The target is a DNA-binding response regulator of the OmpR family from Aurantimonadaceae, or possibly a single domain of it.

Target sequence: MVNGKGLAGKKVLVVEDEFLVALDLETELEEYGADVTCVSTLSQAKGIAERGGFDAAVLDLNLHGEPSYPVADLLRDRSVPFLFHTGQGEKSDLMRRYPGVVVCNKPCDGQRLAANLRDVIERN

The starting binder is a helical minibinder of 72 residues: SMSPEERLRALLKEFFRNLIKYKRGEISREEFHRRVRPIIEELRGMVEDPEVPRELREFIKDIIVILEEVIQ

Predicted starting complex, target first:
Amino acid sequence: MVNGKGLAGKKVLVVEDEFLVALDLETELEEYGADVTCVSTLSQAKGIAERGGFDAAVLDLNLHGEPSYPVADLLRDRSVPFLFHTGQGEKSDLMRRYPGVVVCNKPCDGQRLAANLRDVIERN
Amino acid sequence: SMSPEERLRALLKEFFRNLIKYKRGEISREEFHRRVRPIIEELRGMVEDPEVPRELREFIKDIIVILEEVIQ
Repeated sequence: MVNGKGLAGKKVLVVEDEFLVALDLETELEEYGADVTCVSTLSQAKGIAERGGFDAAVLDLNLHGEPSYPVADLLRDRSVPFLFHTGQGEKSDLMRRYPGVVVCNKPCDGQRLAANLRDVIERN
Repeated sequence: SMSPEERLRALLKEFFRNLIKYKRGEISREEFHRRVRPIIEELRGMVEDPEVPRELREFIKDIIVILEEVIQ
């Protein structure tokens, strides 16, 4: 369970190509105290992930028709926890590729999303 | 002063803050509508503002359709 400031002091990267979805996620996570950076393309996400400084990330799988695996691989290699916020039917493939990864299917309740982020940060 | 893009982002974040409150049961549907109606009116003003770039005006038109569906 995450109360109103359960992500206070945490820097969260959101990788999401749909503008309104990204802004909704940003707004929700900020209500839990997170410092959120949103990027919408694979290139942007790789660049900002390489610079570092994030406590966790929320990744959509499909970015303008490209999978976000290169970003997930970068984050894994840098020991930055992440979860997928993605559509139905992809969970088993993602869990095979990233054992133990958390997958939140769209639409994902903001309270659940924030709780999952806190859990992956604490387990790291 | 804010750029049109920054102004759009600020308006949308305020819309989503109120949507969050409504979904949590902190405000009624009527109160939600009362709070967000001025936000949508300001977005409509941006659609009619020639100082806002044309591509952004077209994007805002699409956004308004989506937000009005959310209000329903």

The site is a helical stretch of the target where hydrophobic Phe19, Leu20 and Leu23 lead into a more polar surface of Asp24, Glu26, Thr27, Glu28, Glu30, Glu31 and Tyr32. The binder faces it with helices 1 and 3. All structures and binding effects here are model predictions, and experiments might show otherwise.

Each design is built from the best design so far and compared with it. Swaps always refer to binder residues.

## Design 1: R24K

Arg24, on binder helix 1, forms a salt bridge with the target's Glu28. Would R24K be preferred over the starting design?

No, they are predicted to bind about equally. Lys24 makes no lasting contact with the target, which suggests that this bridge contributes little.

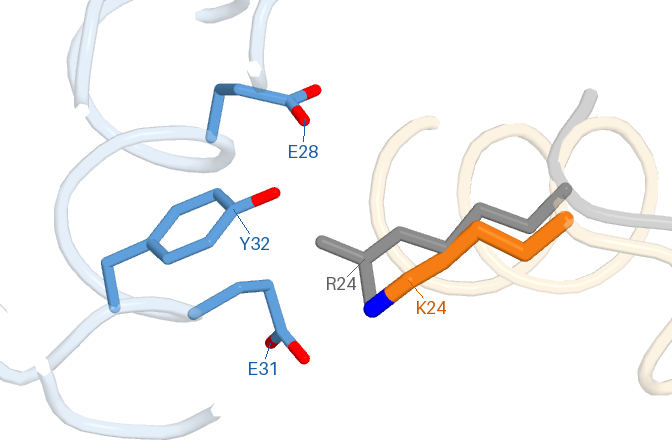
R24K near the target's Glu28, Glu31 and Tyr32, with the old side chain in gray, the new one in orange and target residues in blue. These views use one predicted model apiece and draw its polar contacts as dashes; the text goes by what most predictions agree on, which may be fewer bonds.

## Design 2: K13H

The binder's Lys13, on helix 1, lies against the target's Leu23 and forms salt bridges with Glu26 and Glu30. If we introduce K13H, does binding go down?

Yes, predicted binding drops sharply, and the binder cannot be placed reliably. Histidine is shorter and mostly uncharged, so it probably cannot serve those glutamates.

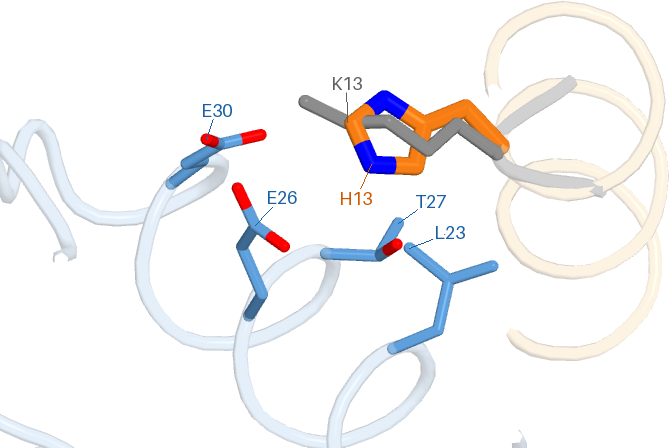
K13H with the target's Leu23, Glu26, Thr27 and Glu30.

## Design 3: F59Q

Phe59, on binder helix 3, rests against the target's Phe19. Which way does F59Q shift affinity?

Neither way, as predicted affinity is about the same. Gln59 only grazes Phe19, so an aromatic ring seems dispensable here.

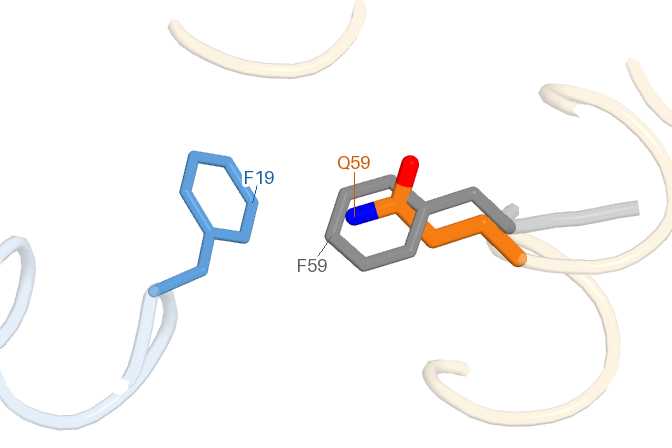
F59Q beside the target's Phe19.

## Design 4: K13E

The binder's Lys13 reaches across the target's Leu23 to Glu26 and Glu30. What is the binding outcome of K13E?

A large predicted reduction, with no trustworthy bound structure. The swap puts a negative charge opposite the target's glutamates and probably turns attraction into repulsion.

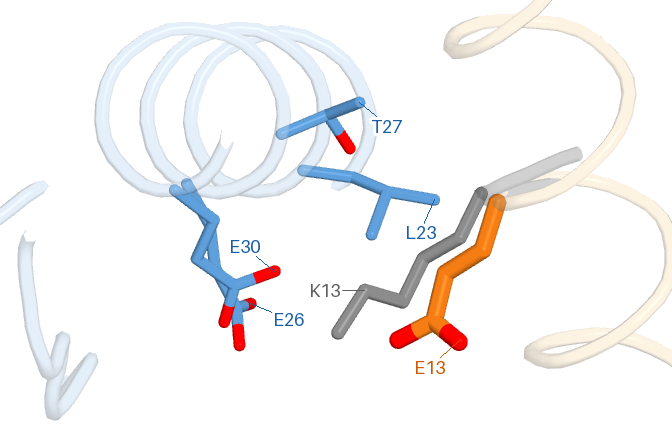
K13E with the target's Leu23, Glu26, Thr27 and Glu30.

## Design 5: F16M

Phe16, on binder helix 1, covers the target's Leu20, Leu23, Asp24 and Thr27. Does F16M improve recognition?

No, predicted recognition worsens. Met16 keeps only Thr27, and the binder's Leu12 loses touch with Leu20. A slim, flexible chain probably fills this space less well than a broad ring.

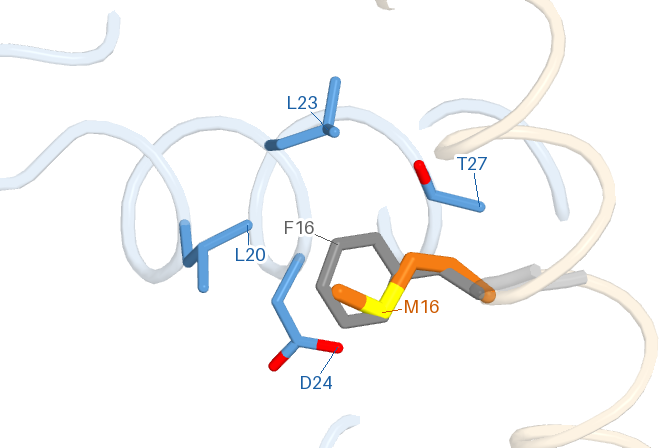
F16M with the target's Leu20, Leu23, Asp24 and Thr27.

## Design 6: F16Y and R17P

The binder's Phe16 sits over the target's Leu20, Leu23, Asp24 and Thr27, while neighboring Arg17 just brushes Thr27 and Glu31. Would F16Y with R17P be preferred?

No, the starting design is predicted to bind far better, and this variant's placement is uncertain. Proline may disrupt helix 1, though the tyrosine's part cannot be separated out.

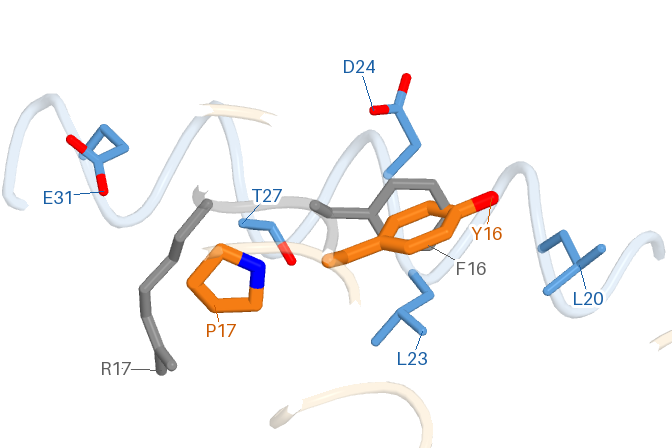
F16Y and R17P with the target's Leu20, Leu23, Asp24, Thr27 and Glu31.

## Design 7: K23R

Lys23, on binder helix 1, has no consistent contact with the target. If we introduce K23R, does binding go down?

No, predicted binding goes up. Arg23 forms salt bridges with the target's Asp24 and Glu28, although the binder's Ile63 loses contact with Leu20. Arginine's reach and broad charged group probably let it span acids that lysine misses. K23R is carried forward in the new best design so far.

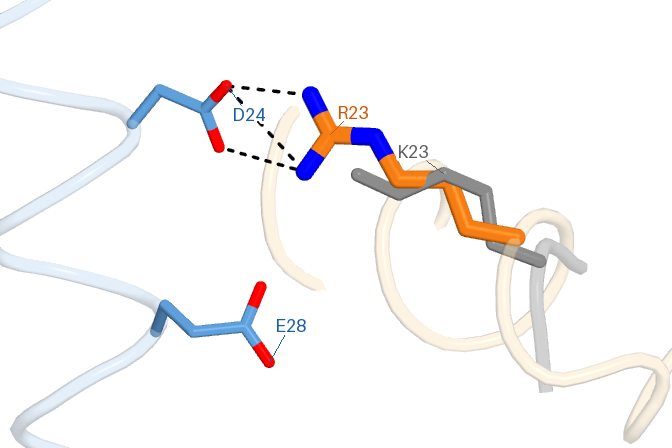
K23R with the target's Asp24 and Glu28.

## Design 8: L12F and I20L

On binder helix 1, Leu12 nestles against the target's Phe19, Leu20 and Leu23, and Ile20 meets Thr27 and Glu28. Which way do L12F and I20L shift affinity?

Steeply downward in the prediction, which yields no reliable complex. Phenylalanine may crowd the hydrophobic patch, but either swap could contribute.

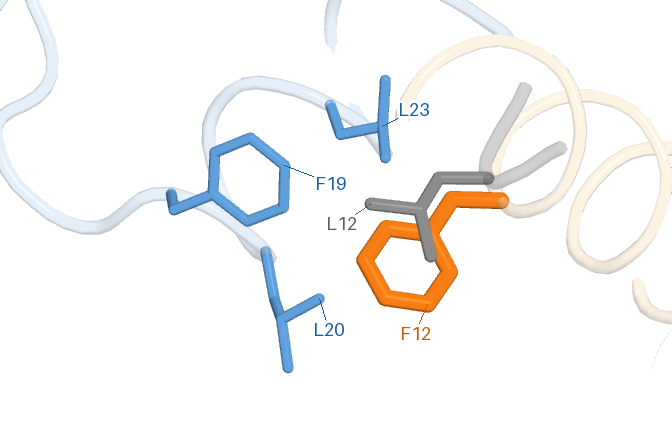
L12F with the target's Phe19, Leu20 and Leu23.

## Design 9: V70A

Val70, on binder helix 3, makes no regular contact with the target. What is the binding outcome of V70A?

No meaningful shift is predicted. Ala70 also stays clear of the target, which likely explains the indifference.

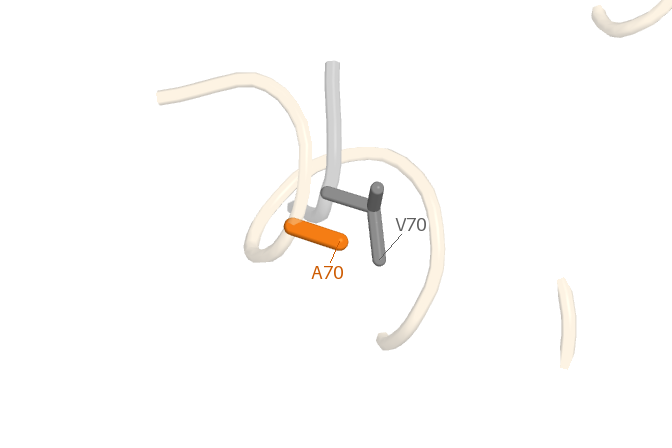
V70A, with no target residue close enough to draw.

## Design 10: I20K and I63V

The binder's Ile20 lies against the target's Thr27 and Glu28, and Ile63, on helix 3, against Phe19. Do I20K and I63V improve recognition?

No, predicted recognition is much worse. Lys20 keeps the old contacts and forms salt bridges with Asp24 and Glu28, but the binder's Arg23 loses its bridges to those same acids, and Arg24 loses a hydrogen bond to the target's Tyr32. Val63 merely skims Leu20. Competition for the acids and thinner hydrophobic packing are both plausible causes.

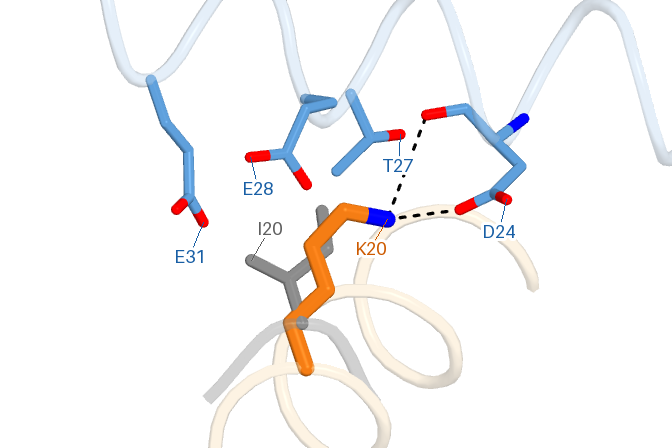
I20K with the target's Asp24, Thr27, Glu28 and Glu31.

## Design 11: E14R and R24K

Glu14, on binder helix 1, does not engage the target. Arg24 pairs with the target's Glu28 and both leans on and hydrogen-bonds to Tyr32. Would E14R with R24K be preferred?

No, predicted binding matches the best design so far. Arg14 finds no partner, and Lys24 only brushes Glu28 and Tyr32. Again, the contacts of Arg24 appear expendable.

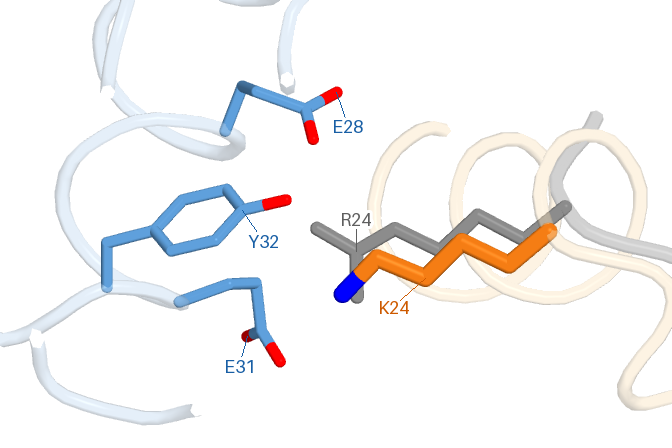
R24K with the target's Glu28, Glu31 and Tyr32.

## Design 12: R9E and R23A

On binder helix 1, Arg9 lies along the target's Leu23 and pairs with Glu26, while Arg23 bridges Asp24 and Glu28. If we introduce R9E and R23A, does binding go down?

Yes, it is predicted to fall greatly, and no dependable bound arrangement emerges. Reversing one charge and removing another probably weakens attraction to this acidic surface, though each swap's share is unknown.

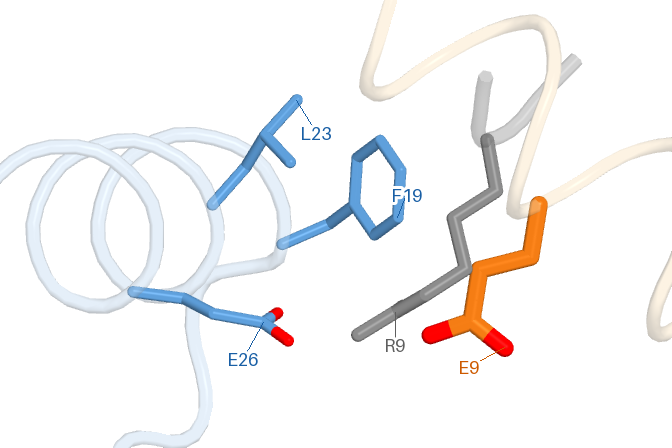
R9E with the target's Phe19, Leu23 and Glu26.

## Design 13: R9P

The binder's Arg9 contacts the target's Leu23 and forms a salt bridge with Glu26. Which way does R9P shift affinity?

Downward, by a large predicted margin. Pro9 hardly reaches Leu23 and the bridge is gone, even as the binder's Lys13 settles against Glu26. The missing charge likely matters, and proline may also strain the helix.

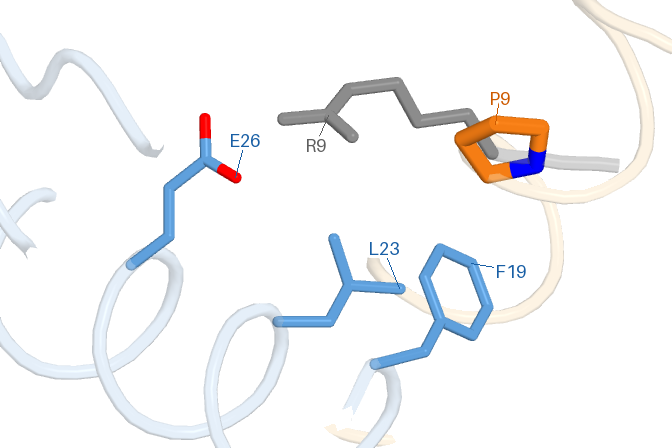
R9P with the target's Phe19, Leu23 and Glu26.

## Design 14: R9Q and F16Y

The binder's Arg9 engages the target's Leu23 and Glu26, and Phe16 covers Leu20, Leu23, Asp24 and Thr27. What is the binding outcome of R9Q with F16Y?

A large predicted reduction. Tyr16 keeps the contacts of phenylalanine, whereas Gln9 only grazes Leu23 and Glu26, and the binder's Lys13 again leans on Glu26. Losing Arg9's bridge would fit the other swaps at that position, but a cost from tyrosine's hydroxyl cannot be excluded.

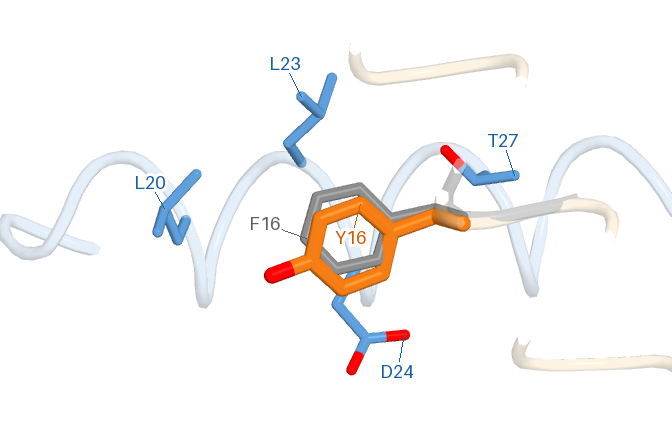
F16Y with the target's Leu20, Leu23, Asp24 and Thr27.

## Design 15: I20L and R23K

The binder's Ile20 touches the target's Thr27 and Glu28, and Arg23 bridges Asp24 and Glu28. Do I20L and R23K improve recognition?

No, predicted recognition worsens. Leu20 shifts to Glu28 and Glu31, Lys23 holds no target residue, and the binder's Arg24 stops resting on Tyr32. Undoing the earlier gain from K23R may be enough to explain this, so leucine's own effect is unclear.

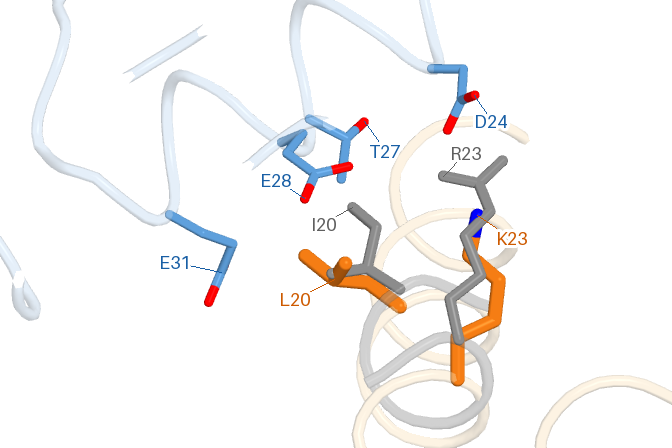
I20L and R23K with the target's Asp24, Thr27, Glu28 and Glu31.

## Design 16: L12T and I66T

The binder's Leu12 meets the target's Phe19, Leu20 and Leu23, and Ile66, on helix 3, meets Leu20. Would L12T with I66T be preferred over the best design so far?

Yes, it is predicted to bind better. Thr12 keeps Phe19 and Leu23, and Thr66 keeps Leu20. The binder's Leu8 now reaches Phe19, and Ile63 and Leu67 close onto Leu20, while Arg24 no longer rests on Tyr32. Smaller side chains may let their neighbors settle closer, although neither swap can be credited alone. Both are carried forward.

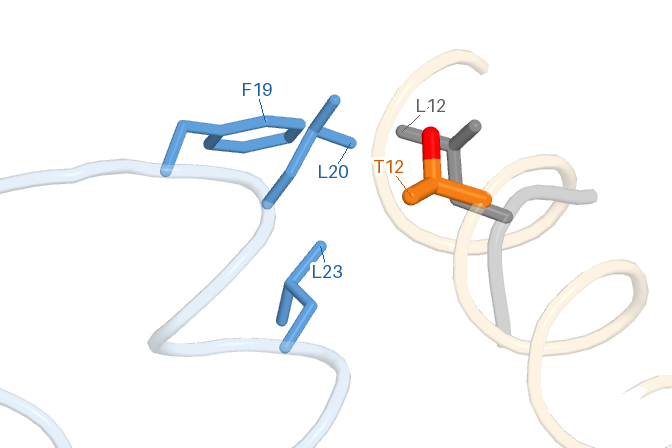
L12T with the target's Phe19, Leu20 and Leu23.

## Design 17: F59A

The binder's Phe59 still rests against the target's Phe19. If we introduce F59A, does binding go down?

Yes, predicted binding drops, and Ala59 makes no lasting target contact. Since glutamine was tolerated, the position may need some bulk rather than a ring, though that swap was made in an earlier design.

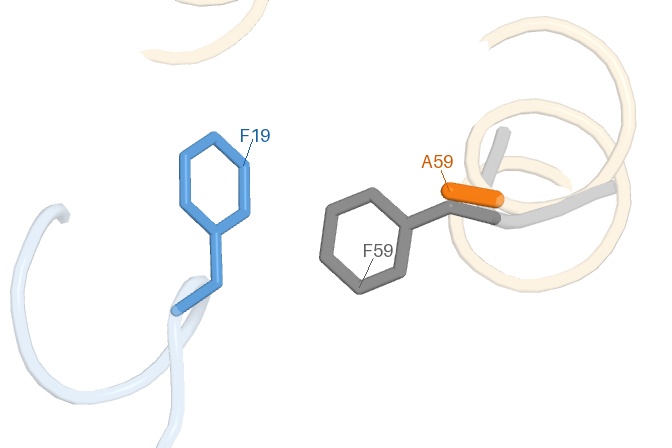
F59A beside the target's Phe19.

## Design 18: I39V

Ile39, on binder helix 2, has no stable contact with the target. Which way does I39V shift affinity?

Neither way, according to the prediction. Val39 is likewise out of contact, and this small trim probably leaves the binding face intact.

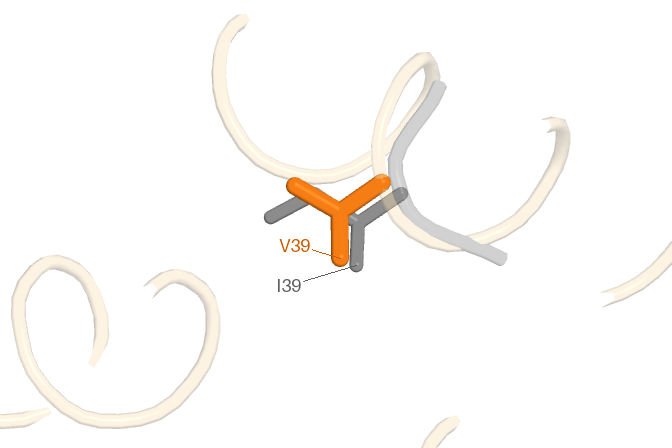
I39V, with no target residue near enough to show.

## Design 19: E41A

Glu41, on binder helix 2, does not engage the target. What is the binding outcome of E41A?

No meaningful predicted shift. Ala41 also makes no steady contact, which likely explains the result. The binder's Ile20 gains a contact with the target's Glu31, without evident benefit.

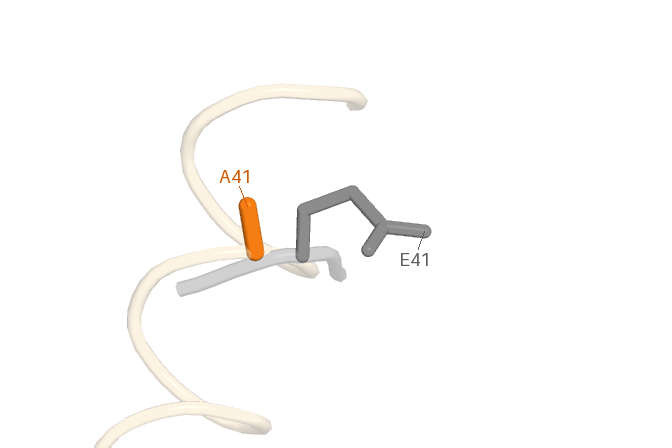
E41A, with no target residue within drawing range.

## What this target wants

The best design overall is design 16, which carries L12T, K23R and I66T. It is predicted to bind far better than the start, with a confidently modelled interface.

Final sequence: SMSPEERLRALTKEFFRNLIKYRRGEISREEFHRRVRPIIEELRGMVEDPEVPRELREFIKDIIVTLEEVIQ

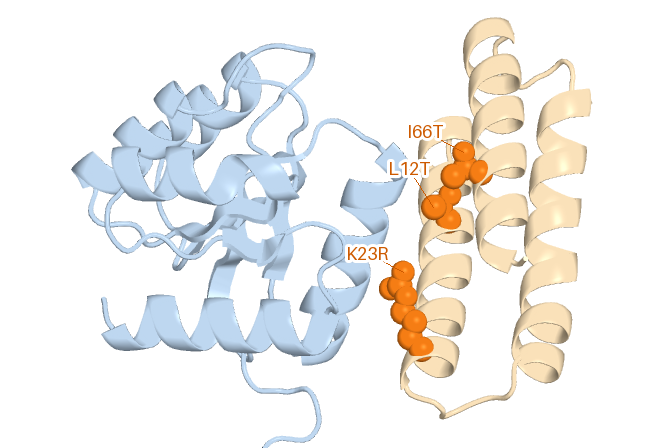
The whole final complex, with the target in pale blue, the binder in pale orange and the side chains that differ from the start as orange spheres.

The predictions favor long, positively charged binder side chains aimed at particular target acids: Arg9 at Glu26, Lys13 at Glu26 and Glu30, and Arg23 at Asp24 and Glu28. At position 23, arginine does better than lysine, while position 24 accepts either.

They also favor close packing around the target's Phe19, Leu20 and Leu23. The binder's Phe16 supplies a broad ring, supported by Leu8, Ile63, Leu67 and a side chain larger than alanine at 59. Threonines at 12 and 66 are favored as a pair. Ile20, against the target's Thr27 and Glu28, is the safest choice at its position, although it was only replaced alongside other swaps.

The predictions argue against removing or reversing the charge at binder positions 9 and 13, and against methionine at 16. Proline in helix 1, phenylalanine at 12 and lysine at 20 appear only in much poorer designs, with their individual roles less certain. The swaps tried away from the interface, at 14, 39, 41 and 70, bring no predicted gain.